# Side-chain replacements in a minibinder against a ribonuclease P protein

The binder covers a surface of the ribonuclease P protein component from Candidatus Wolfebacteria where helices, strands and loops present nonpolar side chains among arginines and lysines.

Target sequence: MLAKKYRLQIQNWLKNKNKRIISRRSDFFIIRMSANDLFFSRFGVIISAKVSKSAVKRNRIKRIIYDFIRLNKFNEIKGNDVAITVLPAIAKLDKNEIEKELKNVITFQHIFI

Starting minibinder, 63 residues: QSEFKELIEDDPLFNFAFQIYVEHNGGSASEEKSYAEKMGESEWEEAEKFVLDLVAELEEDDQ

Computed backbone of the complex, before any changes:
């Protein structure tokens, strides 16, 4: 599980109206990125009830994503605040498929500037 | 509904959640206003439920 230090607080992140946000979309995620002044990156995962009405399932998906970020050390890359919106299509994927799709969007979409 | 529409224009978290609603329904966040202009009563009711639910979850996650 990704430590709280590396988790993006969405309300606080939204308070800075001057930040420049770069956005990338795949079939399963919308990734929003902005610069921070830290020597690491922070990640927030956003999952609506449209993905699943079950809070248990939504929390499981969040845990899969946060563990993947930690295990791949994406939080150790400096200077990025990253908000990951999970799209409803994710509901048909198992854990390995979720991880593969997240890796694809993170590595091929040039999200780390 | 009038209060809700003002809230999504004025509050950054509600506006963000509405952008996510638009994106979940095939629109683009950059075209949020033109998307909203095409929404009827049932879409606004659906959007309000979606946005209120998502805002509550995001506020809880920030705790």
């Amino acid at each position: 599980m990704l430590a709280k230090k590396y988790r993006l607080q969405i309300q606080n992140w939204l308070k800075n109206k001057n930040k420049r946000i770069i956005s990338r979309r795949s079939d399963f995620f919308i990734i929003r990125m902005s610069a921070n002044d830290l020597f690491f990156s922070r990640f927030g995962v956003i999952i609506s009830a449209k993905v699943s009405k079950s809070a248990v399932k939504r929390n499981r998906i969040k845990r899969i994503i946060y563990d993947f970020i930690r295990l791949n050390k994406f939080n150790e890359i400096k200077g990025n605040d990253v908000a990951i919106t999970v799209l409803p299509a994710i509901a048909k994927l198992d854990k390995n498929e979720i991880e593969k799709e997240l890796k694809n969007v993170i590595t091929f979409q040039h999200i780390f500037i | 509904q009038s209060e809700f529409k003002e809230l999504i224009e004025d509050d950054p978290l509600f506006n963000f959640a509405f952008q996510i609603y638009v994106e979940h329904n095939g629109g683009s966040a950059s075209e949020e206003k033109s998307y909203a202009e095409k929404m009827g009563e049932s879409e606004w009711e659906e959007a309000e439920k979606f946005v209120l639910d998502l805002v509550a979850e995001l506020e809880e996650d920030d705790q």

Helices 2 and 4 of the binder meet the target's nonpolar I10, L14 and I46, and form salt bridges with its R32, K50, R58 and K62. All structures and binding effects here are computed, not measured. Each trial makes replacements in the reference, the best design up to that point, and is compared with it.

## Trial 1: E57Q

For the E57Q variant, binding probably persists unchanged. In binder helix 4, E57 forms salt bridges with target R58 and K62, whereas glutamine hydrogen-bonds to the backbone of target I47. The new bond may offset the lost charge pairs. The replacement is not kept.

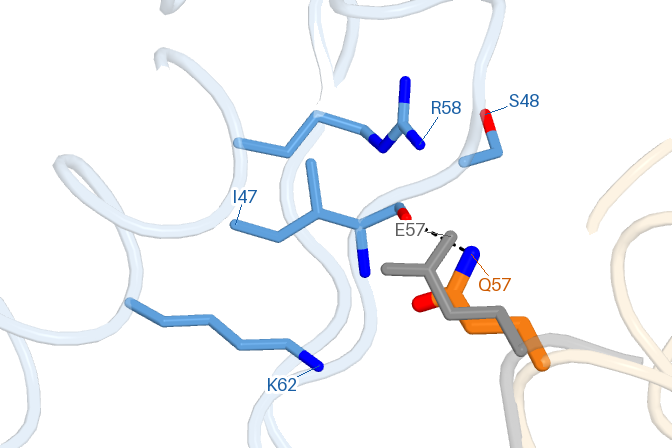
E57Q, with the old side chain in gray, the new one in orange, and target I47, S48, R58 and K62 in blue. Each close-up shows one of several predicted models, with close polar atoms joined by dashes; the description keeps to bonds found in a majority of the models.

## Trial 2: I20M+L54H

Given I20M+L54H, the variant is expected to fall far short of the reference in binding. Binder I20 in helix 2 rests against target T85, and L54 in helix 4 against target I46 and S48. The variant cannot be placed reliably on the target. Polar histidine may suit I46 poorly, but its effect cannot be separated from that of methionine.

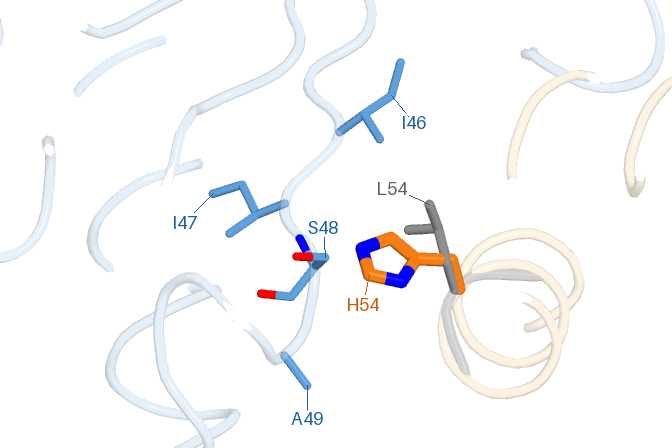
L54H, laid onto the reference pose, with target I46, I47, S48 and A49.

## Trial 3: E23L+F50Q

With E23L+F50Q, the binder is predicted to bind far more loosely. E23 in helix 2 touches target I30 and pairs with target R32, while F50 in helix 4 lies against target S48 and K50. No dependable complex emerges. Losing the charge, the aromatic ring or both could be responsible.

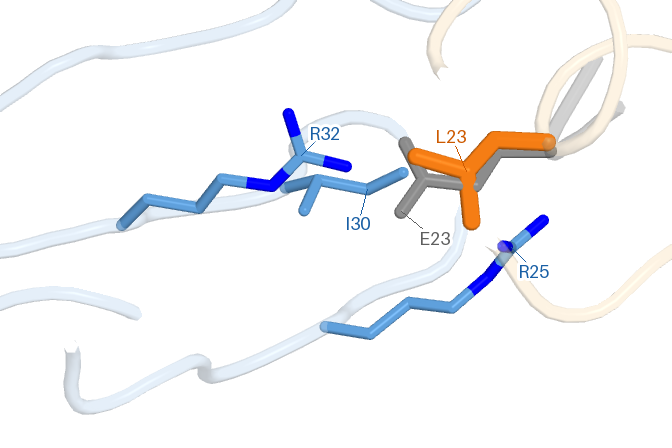
E23L with target R25, I30 and R32.

## Trial 4: Q19E

Q19E is likely a wash. Q19 in helix 2 only grazes target R32, and glutamate makes a salt bridge with it. That arginine already pairs with binder E23, so a second acid may add little. The reference retains Q19.

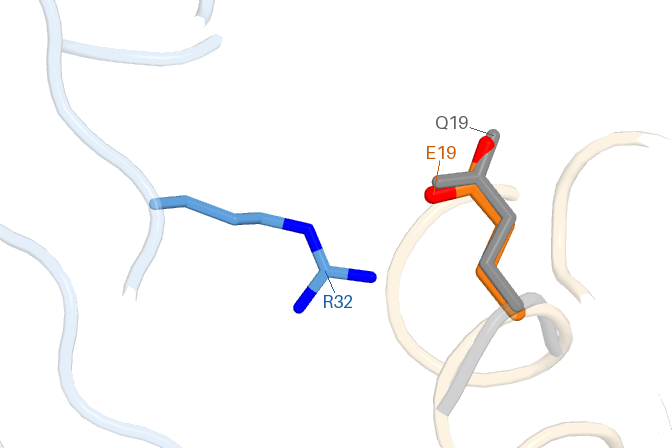
Q19E beside target R32.

## Trial 5: L58A

For the L58A variant, binding probably deteriorates sharply. L58 in helix 4 sits against target I10 and I46, and with alanine the binder's placement becomes uncertain. A methyl group is presumably too short to reach both isoleucines, which suggests a need for nonpolar bulk here.

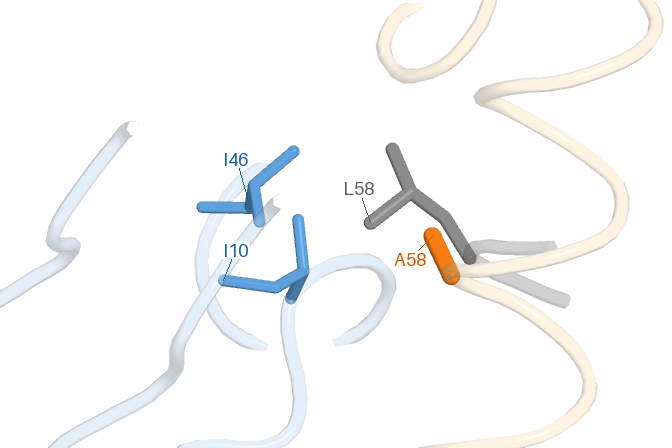
L58A with target I10 and I46.

## Trial 6: E57F+D62L

Given E57F+D62L, binding is expected to fall well below that of the reference. Binder E57 pairs with target R58 and K62. D62, near the end of helix 4, touches target Q9 and hydrogen-bonds to the backbone of target I10 and Q11. Neither new side chain can make these polar interactions, which may explain why no reliable pose results, although their shares are unknown.

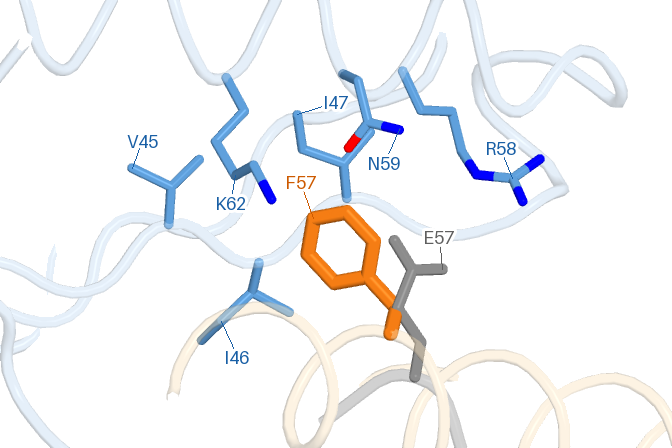
E57F with target V45, I46, I47, R58, N59 and K62.

## Trial 7: P12I

With P12I in place, the binder is predicted to bind as before. P12 in helix 2 scarcely reaches target L14, whereas isoleucine packs against it. Binder L13 and F16 already contact that leucine, perhaps leaving little to gain. Proline stays.

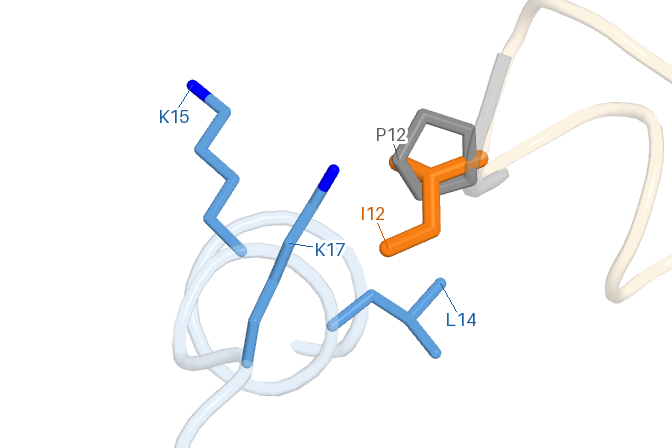
P12I with target L14, K15 and K17.

## Trial 8: E23Y+A29Y

E23Y+A29Y is likely a major setback. The first replacement removes the acid paired with target R32, and the second enlarges a binder loop residue that only brushes the same arginine. The modelled pose is unreliable, so lost charge and crowding both remain possible causes.

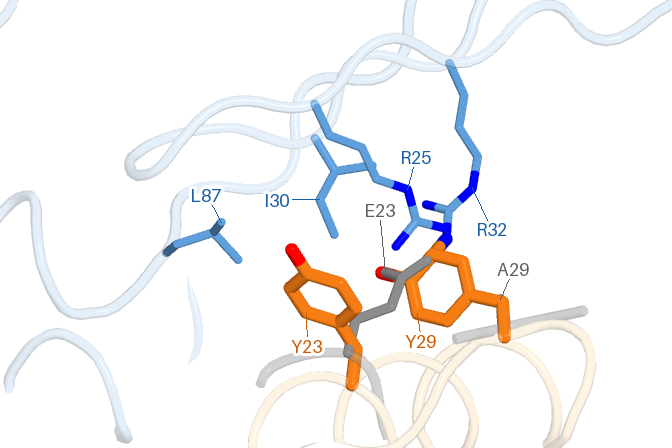
E23Y+A29Y with target R25, I30, R32 and L87.

## Trial 9: F16D

For the F16D variant, binding probably weakens greatly. F16 in helix 2 contacts target I10, W13, L14, R32 and I46, while the variant finds no convincing position. Aspartate removes the ring and brings a charge into largely nonpolar surroundings, where shedding its water is presumably costly.

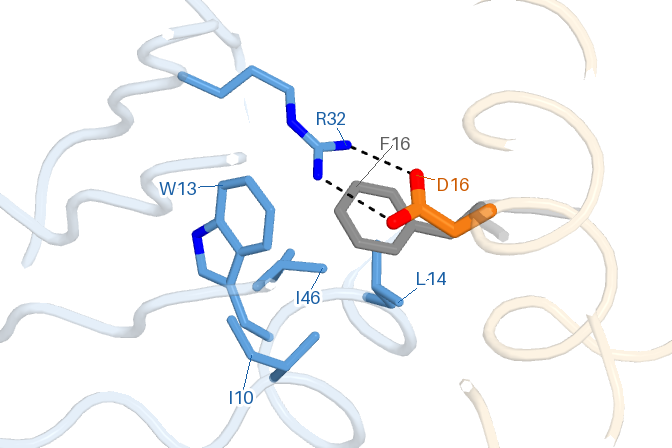
F16D with target I10, W13, L14, R32 and I46.

## Trial 10: E23W+D62Q

Given E23W+D62Q, the variant is expected to trail the reference by a wide margin. Tryptophan cannot reproduce the salt bridge from binder E23 to target R32. Glutamine, longer than D62 and neutral, may fit the backbone of target I10 and Q11 less well. The new contacts are uncertain, and either replacement could account for the result.

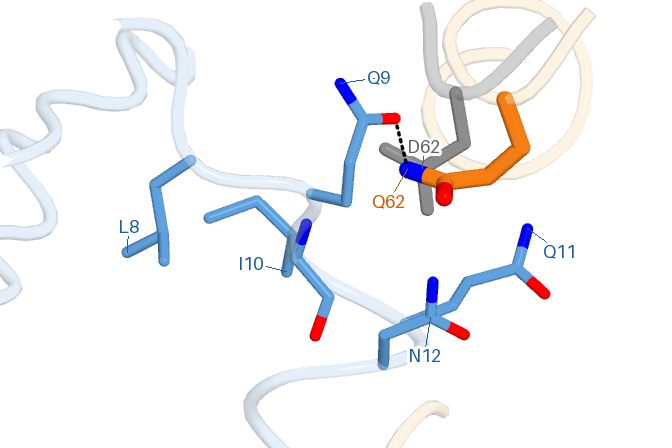
D62Q with target L8, Q9, I10, Q11 and N12.

## Trial 11: F16L+G27F

With F16L+G27F, the binder is predicted to bind more tightly. Leucine retains the contacts with target L14 and R32 but gives up those with I10, W13 and I46. Binder loop position 27 only skims target R25, before and after. Elsewhere, binder I20 gains contact with target I46, binder N25 loses its hydrogen bond to target K50, and binder L58 loses contact with target I10. These shifts do not readily explain the gain, and neither replacement can be credited alone. The variant becomes the reference.

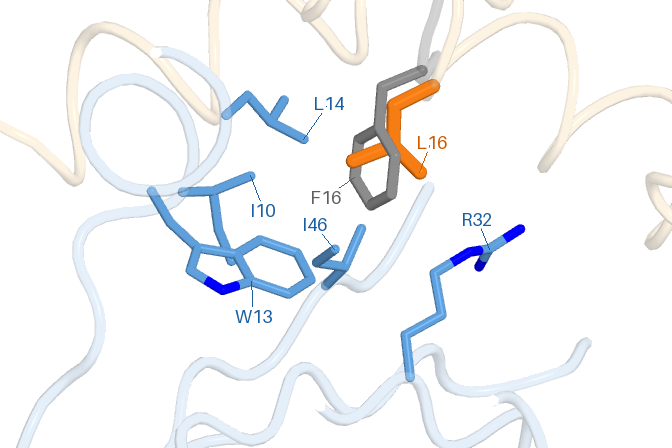
F16L with target I10, W13, L14, R32 and I46.

## Trial 12: E57Q

E57Q is likely neutral in this background too. The salt bridges to target R58 and K62 again give way to a hydrogen bond with the backbone of target I47. Binder F27 and D62 gain backbone hydrogen bonds with target R25 and Q9, respectively, and binder L58 regains target I10, without evident net benefit. E57 stays.

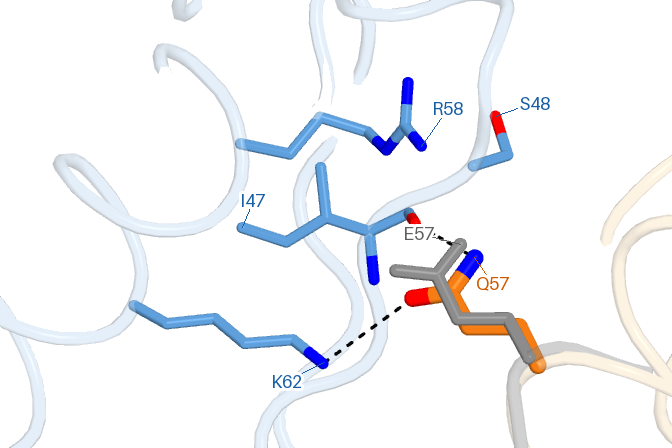
E57Q with target I47, S48, R58 and K62.

## Trial 13: L13F

For the L13F variant, binding probably stays about the same. L13 in helix 2 lies against target Q11 and L14, and the larger ring also reaches target I10. Binder L58 regains I10 as well, and a backbone hydrogen bond with target R25 passes from binder E23 to F27. The site appears to accept extra bulk without rewarding it, and leucine is retained.

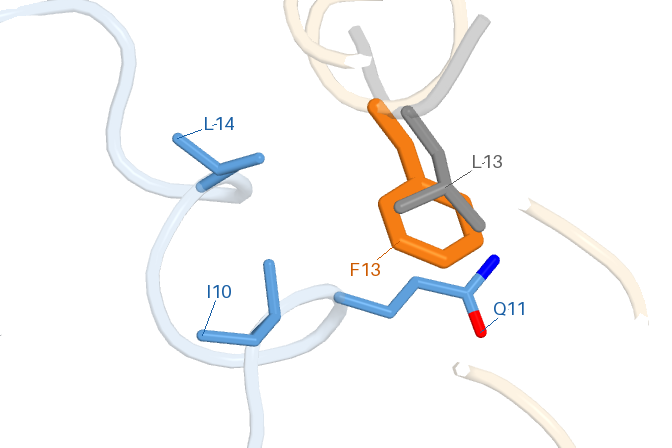
L13F with target I10, Q11 and L14.

## Trial 14: E59K

Given E59K, the variant is expected to surpass the reference in binding. E59 in helix 4 hardly meets target Q11, whereas lysine packs against it, plausibly through its long aliphatic stem. Binder F27 and D62 gain backbone hydrogen bonds with target R25 and Q9, but these also appear in trial 12 without an improvement. Lysine might additionally ease repulsion within this acidic stretch of the binder. E59K is carried forward.

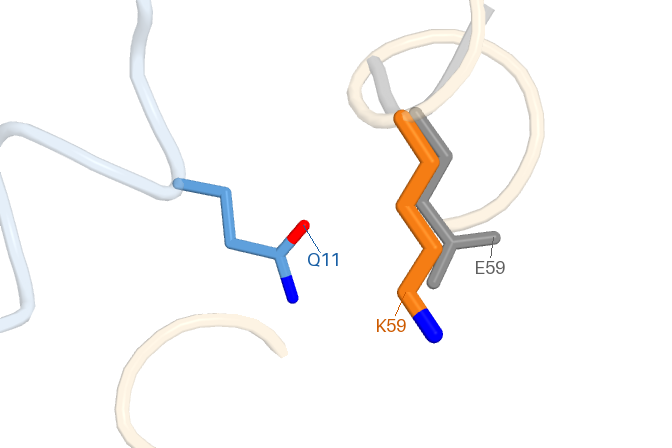
E59K beside target Q11.

## Trial 15: L13T+E23F

Once L13T+E23F is introduced, the binder is predicted to hold the target far more weakly. Threonine offers less nonpolar surface to target Q11 and L14, and phenylalanine cannot form the salt bridge with target R32. No trustworthy pose is obtained, and either loss may matter.

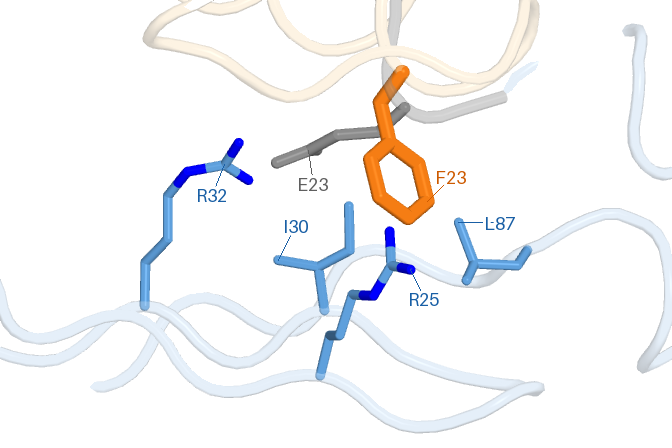
E23F with target R25, I30, R32 and L87.

## Trial 16: L58I

L58I is likely an improvement. In this comparison both side chains contact target I10 and I46, although leucine's contact with I10 varies between models. Binder D62 gains packing against target I10 and a hydrogen bond to target Q11, while binder H24 loses contact with target L87. Isoleucine keeps the bulk that alanine lacks, and its different branching may seat the end of helix 4 better. The variant becomes the reference.

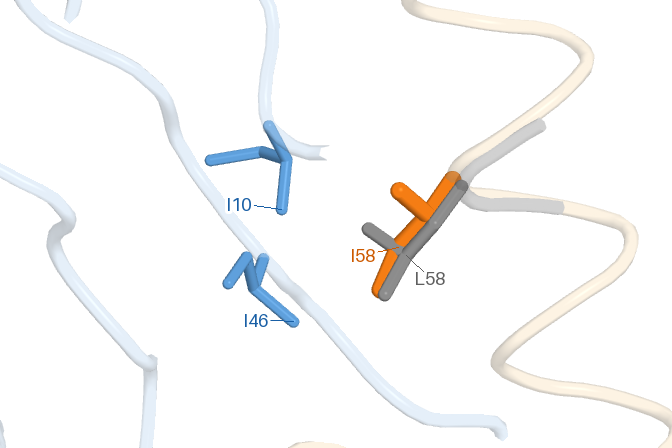
L58I with target I10 and I46.

## Trial 17: E57Q

For the E57Q variant, binding probably remains as it is. The salt bridges to target R58 and K62 disappear, and this time glutamine makes only glancing contact with target I47, S48 and R58. Since no hydrogen bond compensates, the bridges themselves may contribute little. The reference is unchanged.

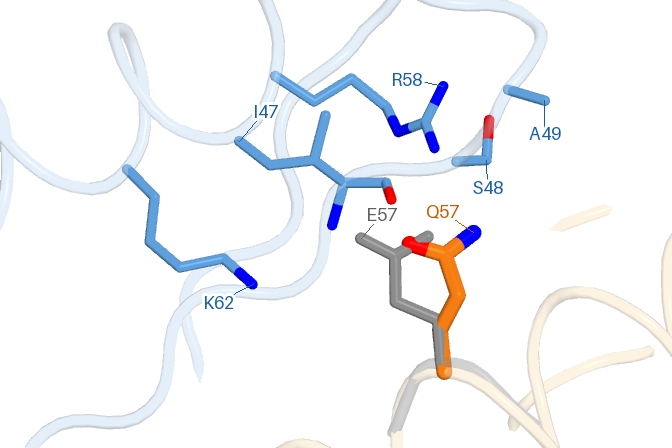
E57Q with target I47, S48, A49, R58 and K62.

## The design carrying F16L+G27F+L58I+E59K

The best design is that of trial 16. It is predicted to bind far better than the starting minibinder, and its interface is modelled with confidence.

Final sequence: QSEFKELIEDDPLFNLAFQIYVEHNGFSASEEKSYAEKMGESEWEEAEKFVLDLVAEIKEDDQ

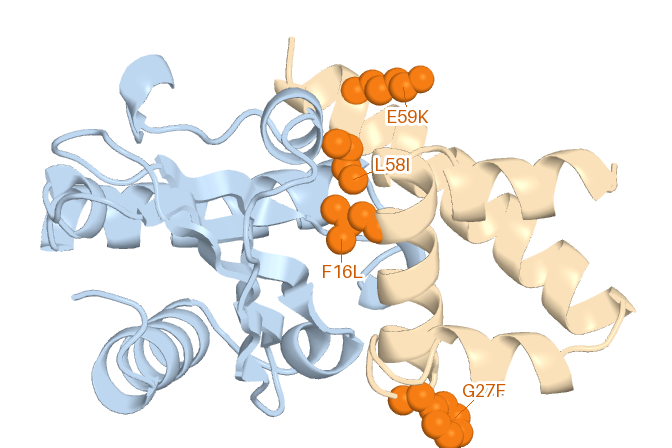
The final complex, with the target in pale blue, the binder in pale orange, and the side chains of F16L+G27F+L58I+E59K as orange spheres.

## What the target asks of a binder

The predictions favor a nonpolar core, with binder L13, L16, I20, L54 and I58 covering target I10, L14 and I46. Position 58 gives the clearest guidance: isoleucine is preferred to leucine, and alanine is far worse. Position 16 accepts phenylalanine or leucine, the latter favored in combination with F27. Lysine is preferred to glutamate at position 59, beside target Q11.

Around this core, the favored designs keep binder E23 paired with target R32, binder D62 against the backbone of target I10 and Q11, and binder F50 on target S48 and K50. Every variant altering these residues, or binder I20 and L54, fares far worse, but each carries two replacements, so the individual requirements remain inferences.

Extra contacts at binder positions 12, 13 and 19 bring no predicted gain, and position 57 takes glutamine as readily as glutamate. The predictions argue against cutting position 58 back to alanine, placing aspartate at position 16 and, more tentatively, exchanging the acids at positions 23 and 62 for large uncharged side chains.